# Designing a minibinder against a NadR/Ttd14 AAA domain protein

The target is a NadR/Ttd14 AAA domain-containing protein from a Cryomorphaceae bacterium.

Target sequence: MMMHLIFTGVESTFKSALAKAVGEALSREVCGEFARDYLYELDTKPSMNPFPKEHFEAIARGQLLAQEKCGYYQEGQQIFDTDGLTLAIWGADKFGVEDAQWFAPGGPSFYLLCAPTNTYTEDEYRADSHRREELHQKFVDLLEELGRPYLILREPVFEDRLCEALRIIKGLEA

Starting binder sequence: MSEEVREFREAVKSEDREEVRERFFELLDFLEKQGVSGEKAYILAMVVNSLQAKGILTEEQKEKAFRVLEELEEELERRRQ

Predicted starting complex, target first:
Amino acid sequence: MMMHLIFTGVESTFKSALAKAVGEALSREVCGEFARDYLYELDTKPSMNPFPKEHFEAIARGQLLAQEKCGYYQEGQQIFDTDGLTLAIWGADKFGVEDAQWFAPGGPSFYLLCAPTNTYTEDEYRADSHRREELHQKFVDLLEELGRPYLILREPVFEDRLCEALRIIKGLEA
Amino acid sequence: MSEEVREFREAVKSEDREEVRERFFELLDFLEKQGVSGEKAYILAMVVNSLQAKGILTEEQKEKAFRVLEELEEELERRRQ
Repeated sequence: MMMHLIFTGVESTFKSALAKAVGEALSREVCGEFARDYLYELDTKPSMNPFPKEHFEAIARGQLLAQEKCGYYQEGQQIFDTDGLTLAIWGADKFGVEDAQWFAPGGPSFYLLCAPTNTYTEDEYRADSHRREELHQKFVDLLEELGRPYLILREPVFEDRLCEALRIIKGLEA
Repeated sequence: MSEEVREFREAVKSEDREEVRERFFELLDFLEKQGVSGEKAYILAMVVNSLQAKGILTEEQKEKAFRVLEELEEELERRRQ
């Protein structure tokens, strides 16, 4: 079955490393998270100041363009290191804004939701780092509300979580 | 009747969150080894996650899961011949 694979979840859960490792294992390209690139270019540490709405809006626009460029809105087999589901949760929490385009893939898709149960939980400088379990539940609630297919990756050690991910993907793509 | 299909069906009936997850992973491995399409497993994943999230399944969700599992068993039976 042809489907997009979307790694999502709270920060510091191996999300990006898993997407990369799965991409290498399957010989597939990975569409990276636009927010990471944008914040790097700003040379700004968001944990120190209230994050202005203008920066969120720039991130949201960039993410939509990146998703389009990677084929998110068409049928395919791309791997996404996050999609706009994160924006929906962040935007609603911080700014009271929503846009369905952030998380409307153009064909079959499957979410791999990274749980905050990994052994090396880091303190993130983002405002949501102290509420990791609450934020994780918001991902679950939204995926359930939208009726999106997903499974939670919950093994605490990276290599085990990678095996967990590959086990799921191989079964679904058989 | 395939043991993996039967065990997952029983886990769904019992609405046991951990059992359903464990039996689902075993079912995924089995289907992959048999070369069965993942399309039905994709549907079943939604049932697994709804149980994980809510702790119960509606009768409609259970009936859908049972119907999909019956179709899987029929396909597995055909492959044995």

All structures and outcomes here come from computation, and none has been measured in the lab.

1. What happens when the binder has glutamine in place of Arg21, phenylalanine in place of Leu28 and histidine in place of Ser50? The trio is predicted to be strongly deleterious, so the starting design remains the baseline. On binder helix 2, Arg21 forms a salt bridge with target Glu164, and Leu28 rests against target Ile168 and Gly171. On helix 3, Ser50 hydrogen-bonds to target Glu144. The variant cannot be placed reliably, and no single substitution can be blamed.

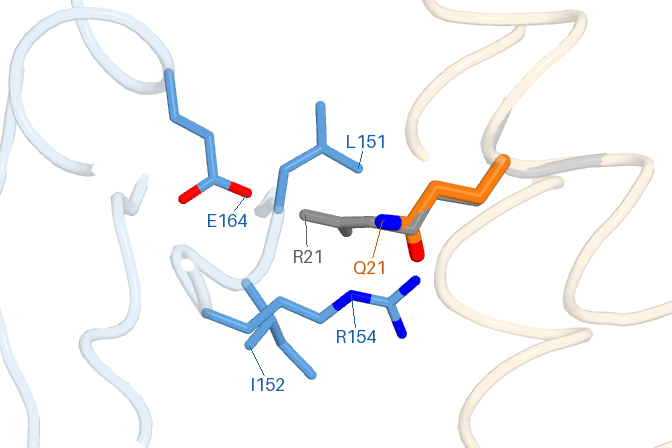
Glutamine in place of Arg21, overlaid on the earlier pose, with the old side chain gray, the new one orange, and target Leu151, Ile152, Arg154 and Glu164 blue. Throughout, dashed lines are the polar contacts of just the one model drawn; the text goes by what most predictions agree on, which may be fewer bonds.

2. How does glutamate in place of Asn49, on binder helix 3, fare? It is computed to be unfavorable and is dropped. Asparagine hydrogen-bonds to the backbone of target Tyr150, whereas glutamate bonds to that of target Ile152. Polar contacts vanish elsewhere, including the salt bridge from binder Glu18 to target Arg154. A negative charge may sit poorly near the target's Glu144.

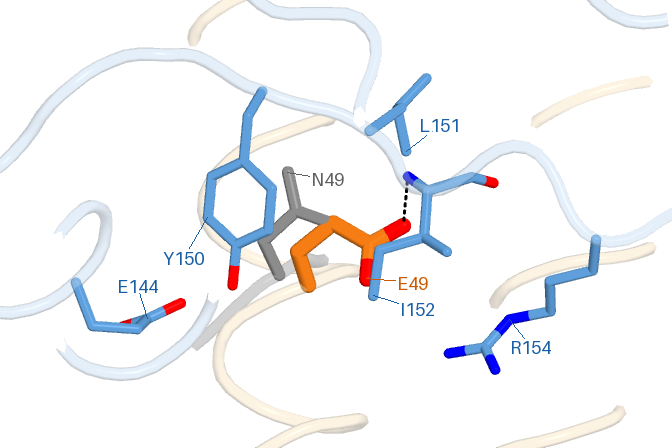
Glutamate in place of Asn49, near target Glu144, Tyr150 and Ile152.

3. What about glutamine in place of the binder's Asn49? This is predicted to be beneficial and becomes the baseline. Glutamine still leans on target Tyr150, but gives up the backbone hydrogen bond there and the packing against target Leu151. Binder Ser50 also loses a hydrogen bond to target Glu144. These contacts do not explain the gain, though the contrast with similarly sized glutamate suggests that charge matters here.

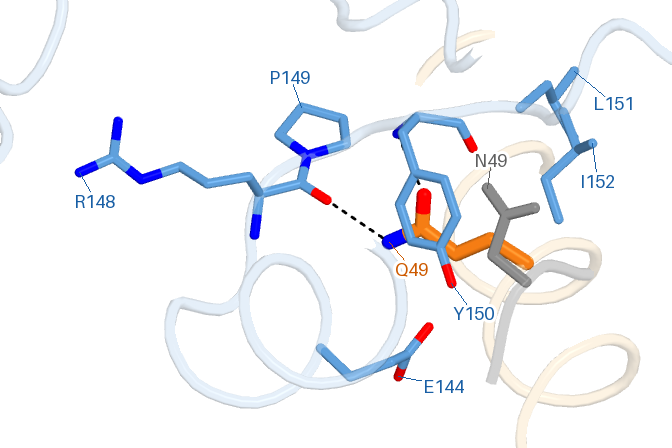
Glutamine in place of Asn49, with target Glu144, Tyr150 and Leu151.

4. What does threonine in place of Val68 do on binder helix 4? It is predicted to be neutral, and the baseline keeps valine. Neither residue makes lasting contact with the target, which probably explains why the added hydroxyl matters little.

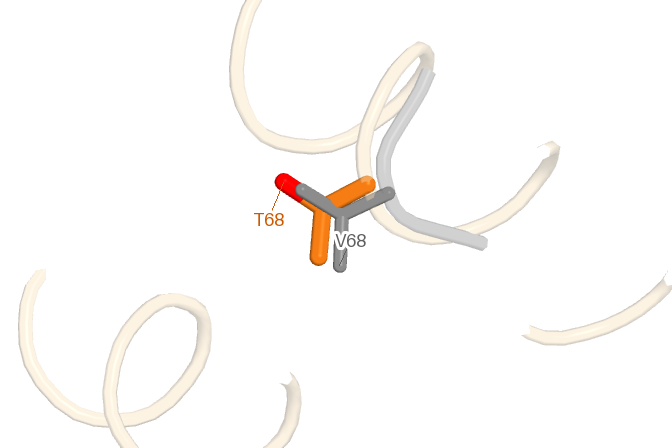
Threonine in place of Val68, with no target residue close enough to show.

5. How does the binder respond to tryptophan in place of Phe25? The substitution is computed to be highly unfavorable and is discarded. Phenylalanine extends from helix 2 to lie against target Glu164, Arg167 and Ile168. The larger double ring may not fit there, but no dependable model of the complex emerges to confirm this.

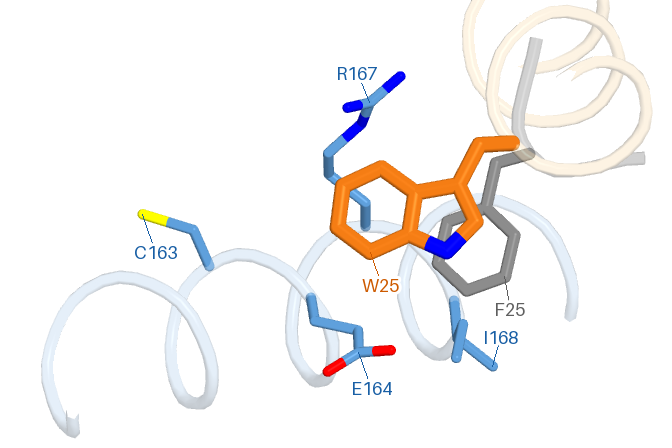
Tryptophan in place of Phe25, beside target Glu164, Arg167 and Ile168.

6. And arginine in place of Phe24, next door on the binder? A strongly deleterious effect is predicted, so phenylalanine stays. Its ring contacts target Leu151, while the arginine variant has no well-defined bound position. The likely cost is putting a charge against a hydrophobic surface.

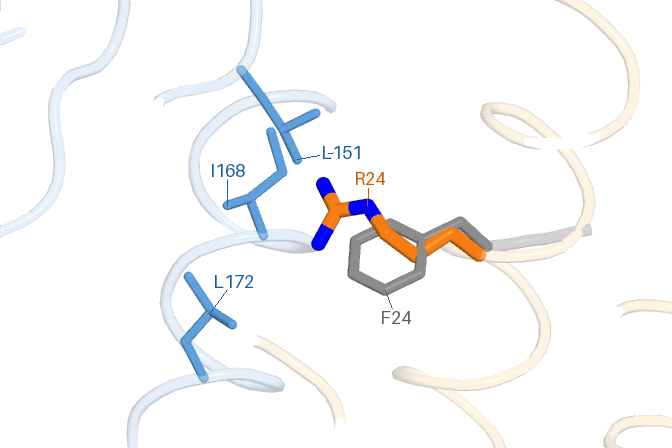
Arginine in place of Phe24, overlaid on the earlier pose near target Leu151, Ile168 and Leu172.

7. What comes of valine in place of Leu28 on binder helix 2? It is computed to be very unfavorable and is not kept. Leucine nestles against target Ile168 and Gly171, and with valine the binder's placement becomes uncertain. Valine is shorter and less suited to helices, so it may fail to fill the space over the target's glycine.

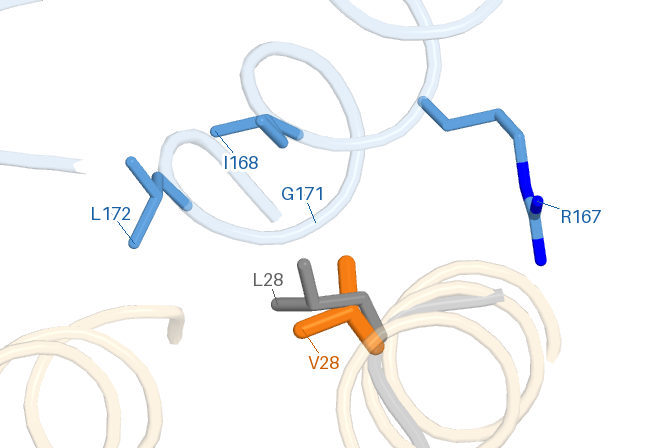
Valine in place of Leu28, facing target Ile168, Gly171 and Leu172.

8. What if binder helix 3 carries glutamate in place of Gly38, arginine in place of Glu39 and leucine in place of Gln49? Together they are predicted to be strongly deleterious, and the baseline stands. Binder Gly38 shares a backbone-to-backbone hydrogen bond with target Ala174, while binder Glu39 and Gln49 touch target Met1 and Tyr150, respectively. The variant yields no trustworthy complex, leaving the cause unresolved.

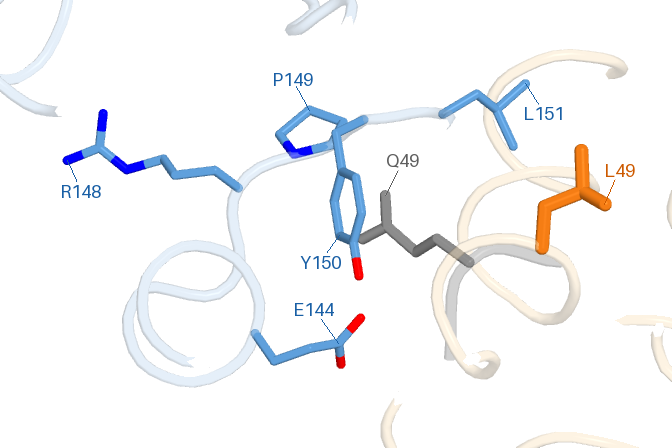
Leucine in place of Gln49, overlaid on the earlier pose near target Glu144, Pro149 and Tyr150.

9. How does leucine in place of the binder's Phe25 compare? It is predicted to be neutral, so phenylalanine stays this round. Leucine loses contact with target Glu164 but still meets target Arg167 and Ile168, and its backbone hydrogen-bonds to that arginine. Binder Asp29 and Glu32 gain packing nearby. A moderately sized hydrophobic side chain seems sufficient, with or without a ring.

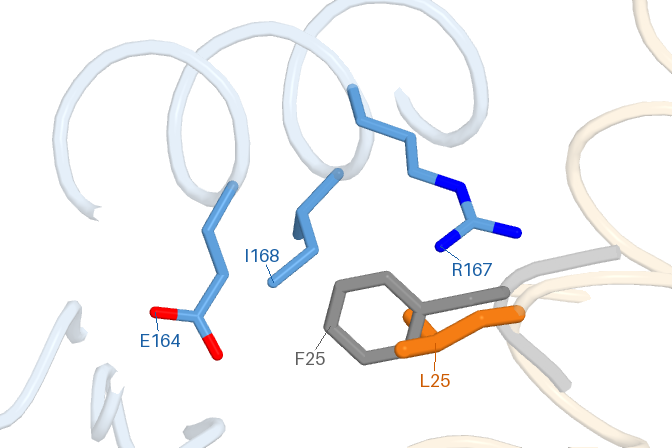
Leucine in place of Phe25, with target Glu164, Arg167 and Ile168.

10. What is the effect of alanine in place of Glu26 on binder helix 2? The prediction is neutral, and the baseline is unchanged. Both residues only graze target Arg167, so this glutamate's charge apparently contributes little.

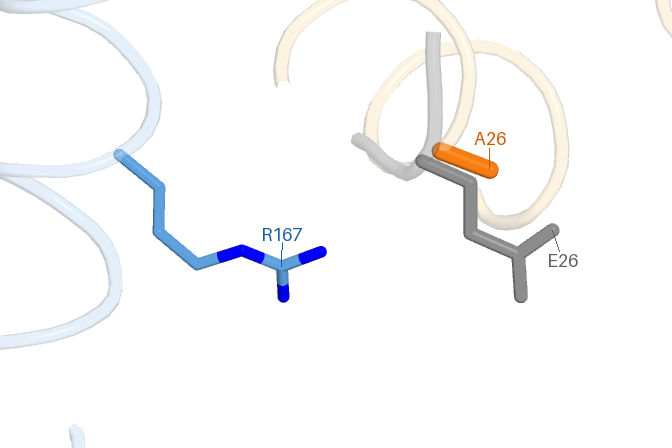
Alanine in place of Glu26, near target Arg167.

11. How does the binder fare with tyrosine in place of Arg21, leucine in place of Phe25 and arginine in place of Gln49? The set is computed to be favorable, and all three enter the baseline. Binder Tyr21 keeps the hydrogen bond to the backbone of target Ile152 and trades the salt bridge with target Glu164 for a hydrogen bond. It also lies against target Arg154 without the old pairing of like charges. Binder Arg49 retains contact with target Tyr150 and adds a salt bridge to target Glu144. Binder Leu25 repeats its contacts from round 9, where it is neutral alone. Better charge matching at 21 and 49 is thus a plausible explanation, though neither substitution is tested separately.

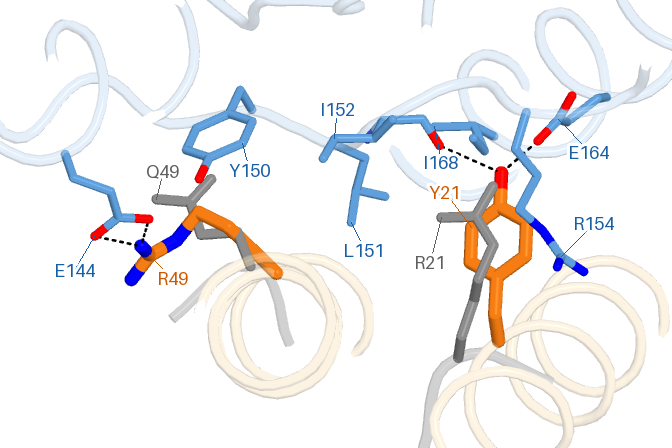
Tyrosine in place of Arg21 and arginine in place of Gln49, among target Glu144, Tyr150, Ile152, Arg154 and Glu164.

12. What follows from valine in place of Gly38, valine in place of Arg49 and isoleucine in place of Gln52, all on binder helix 3? The combination is predicted to be severely deleterious and is set aside. No convincing bound arrangement is found. The new side chains can supply neither Arg49's salt bridge to target Glu144 nor Gln52's hydrogen bond to the backbone of target Ile152. Valine at 38 might also crowd target Ala174, but these effects cannot be separated.

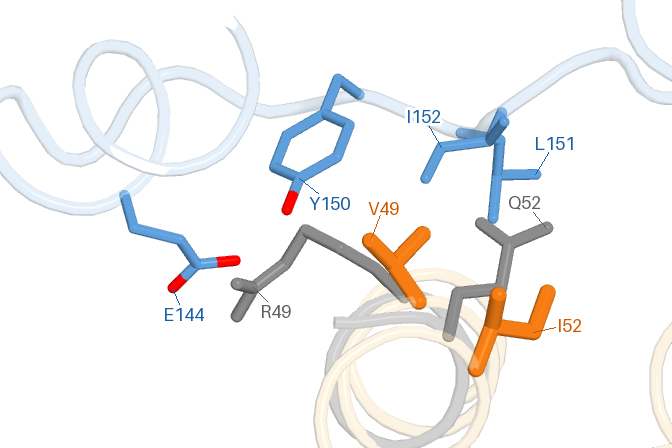
Valine in place of Arg49 and isoleucine in place of Gln52, overlaid on the earlier pose by target Glu144, Tyr150 and Ile152.

13. What about aspartate in place of Glu32, threonine in place of Ser37 and leucine in place of Ala45 in the binder? They are computed to be highly unfavorable, and none is retained. On helix 2, the shorter Asp32 only brushes target Lys170, where glutamate packs. Loop position 37 stays marginal beside target Ala174. On helix 3, Leu45 gains packing against target Phe110, Leu151 and Leu172, but binder Tyr42 loses its own contact with that phenylalanine. Leucine may be displacing its neighbor, although this round does not isolate it.

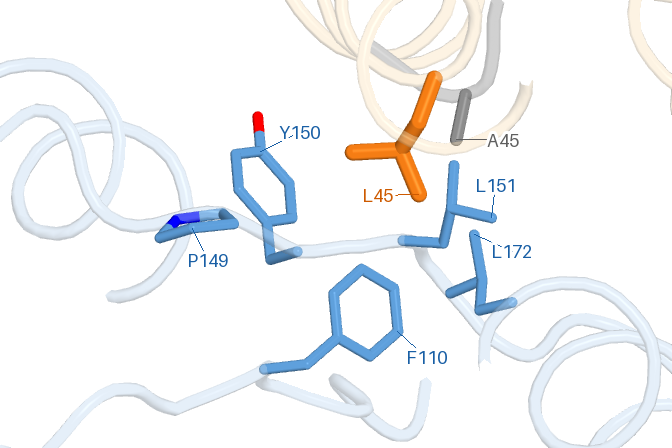
Leucine in place of Ala45, beside target Phe110, Leu151 and Leu172.

14. How do serine in place of Gly38, isoleucine in place of Val48 and threonine in place of Arg49 affect binder helix 3? The predicted effect is strongly deleterious, so the baseline holds. Ser38 keeps the backbone bond to target Ala174 and adds contacts along target residues 172 to 174. However, Ile48 largely loses valine's contact with target Leu151, and Thr49 exchanges the salt bridge to target Glu144 for a hydrogen bond to the backbone of target Tyr150. Binder Leu28 also loses its packing against target Ile168. The losses seem to outweigh the gains.

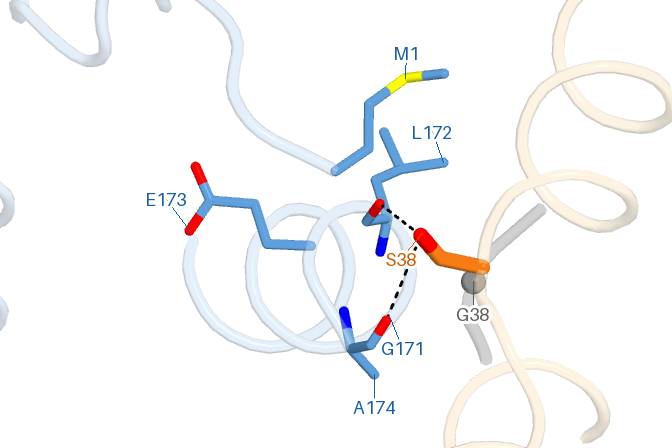
Serine in place of Gly38, near target Leu172, Glu173 and Ala174.

15. What if the binder takes tyrosine in place of Asp29, threonine in place of Ala41 and asparagine in place of Arg49? This set is computed to be very unfavorable and is not adopted. On helix 2, Tyr29 merely skims target Arg167, aspartate's salt-bridge partner, and binder Leu25 stops packing against that arginine. On helix 3, Thr41 scarcely reaches the target, while Asn49 recovers its original contacts but lacks the bridge to target Glu144. New contacts from binder Tyr42 and Gln52 do not compensate. The lost charge pairs are a likely cause, though their shares are unknown.

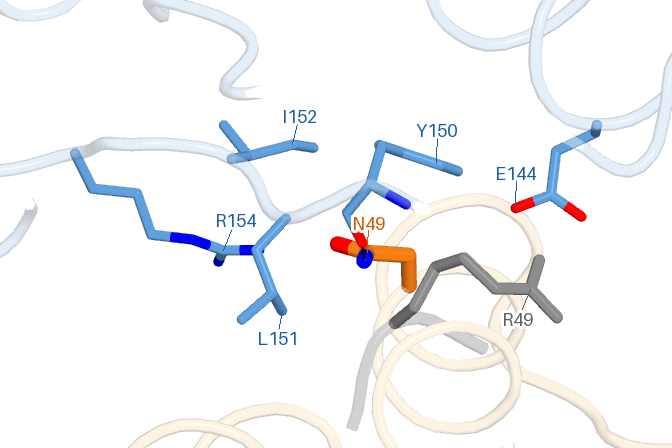
Asparagine in place of Arg49, with target Glu144, Tyr150 and Leu151.

The best design is the baseline from round 11, with tyrosine in place of Arg21, leucine in place of Phe25 and arginine in place of the original Asn49. It is computed to be far more favorable than the start, and its interface is modelled with confidence.

Final binder sequence: MSEEVREFREAVKSEDREEVYERFLELLDFLEKQGVSGEKAYILAMVVRSLQAKGILTEEQKEKAFRVLEELEEELERRRQ

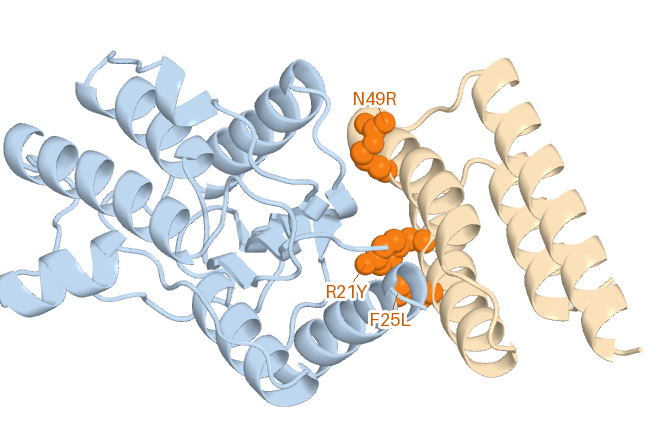
The whole final complex, with the target pale blue, the binder pale orange and the side chains that differ from the start as orange spheres.

The predictions favor a binder that meets this target through helices 2 and 3. On helix 2, they favor an uncharged, hydrogen-bonding tyrosine at 21 beside target Arg154 and Glu164, with phenylalanine at 24, leucine or phenylalanine at 25 and leucine at 28. Acidic residues face the target's basic ones: binder Glu18 and Glu22 pair with Arg154, binder Asp29 pairs with Arg167, and binder Glu32 lies against Lys170.

On helix 3, the favored design has glycine at 38 next to target Ala174, Tyr42 and Met46 over target Phe110 and Pro149, and Val48 on target Leu151. Binder Gln52 bonds to the backbone of target Ile152. Position 49 does best with a long, polar, nonacidic side chain, either glutamine or, in the best combination, an arginine reaching target Glu144.

In the binder, the predictions argue against glutamate at 49, arginine at 24, tryptophan at 25 and valine at 28. Combined substitutions also suggest, less directly, avoiding extra bulk at 38 and 45 and preserving the salt bridges at 29 and 49.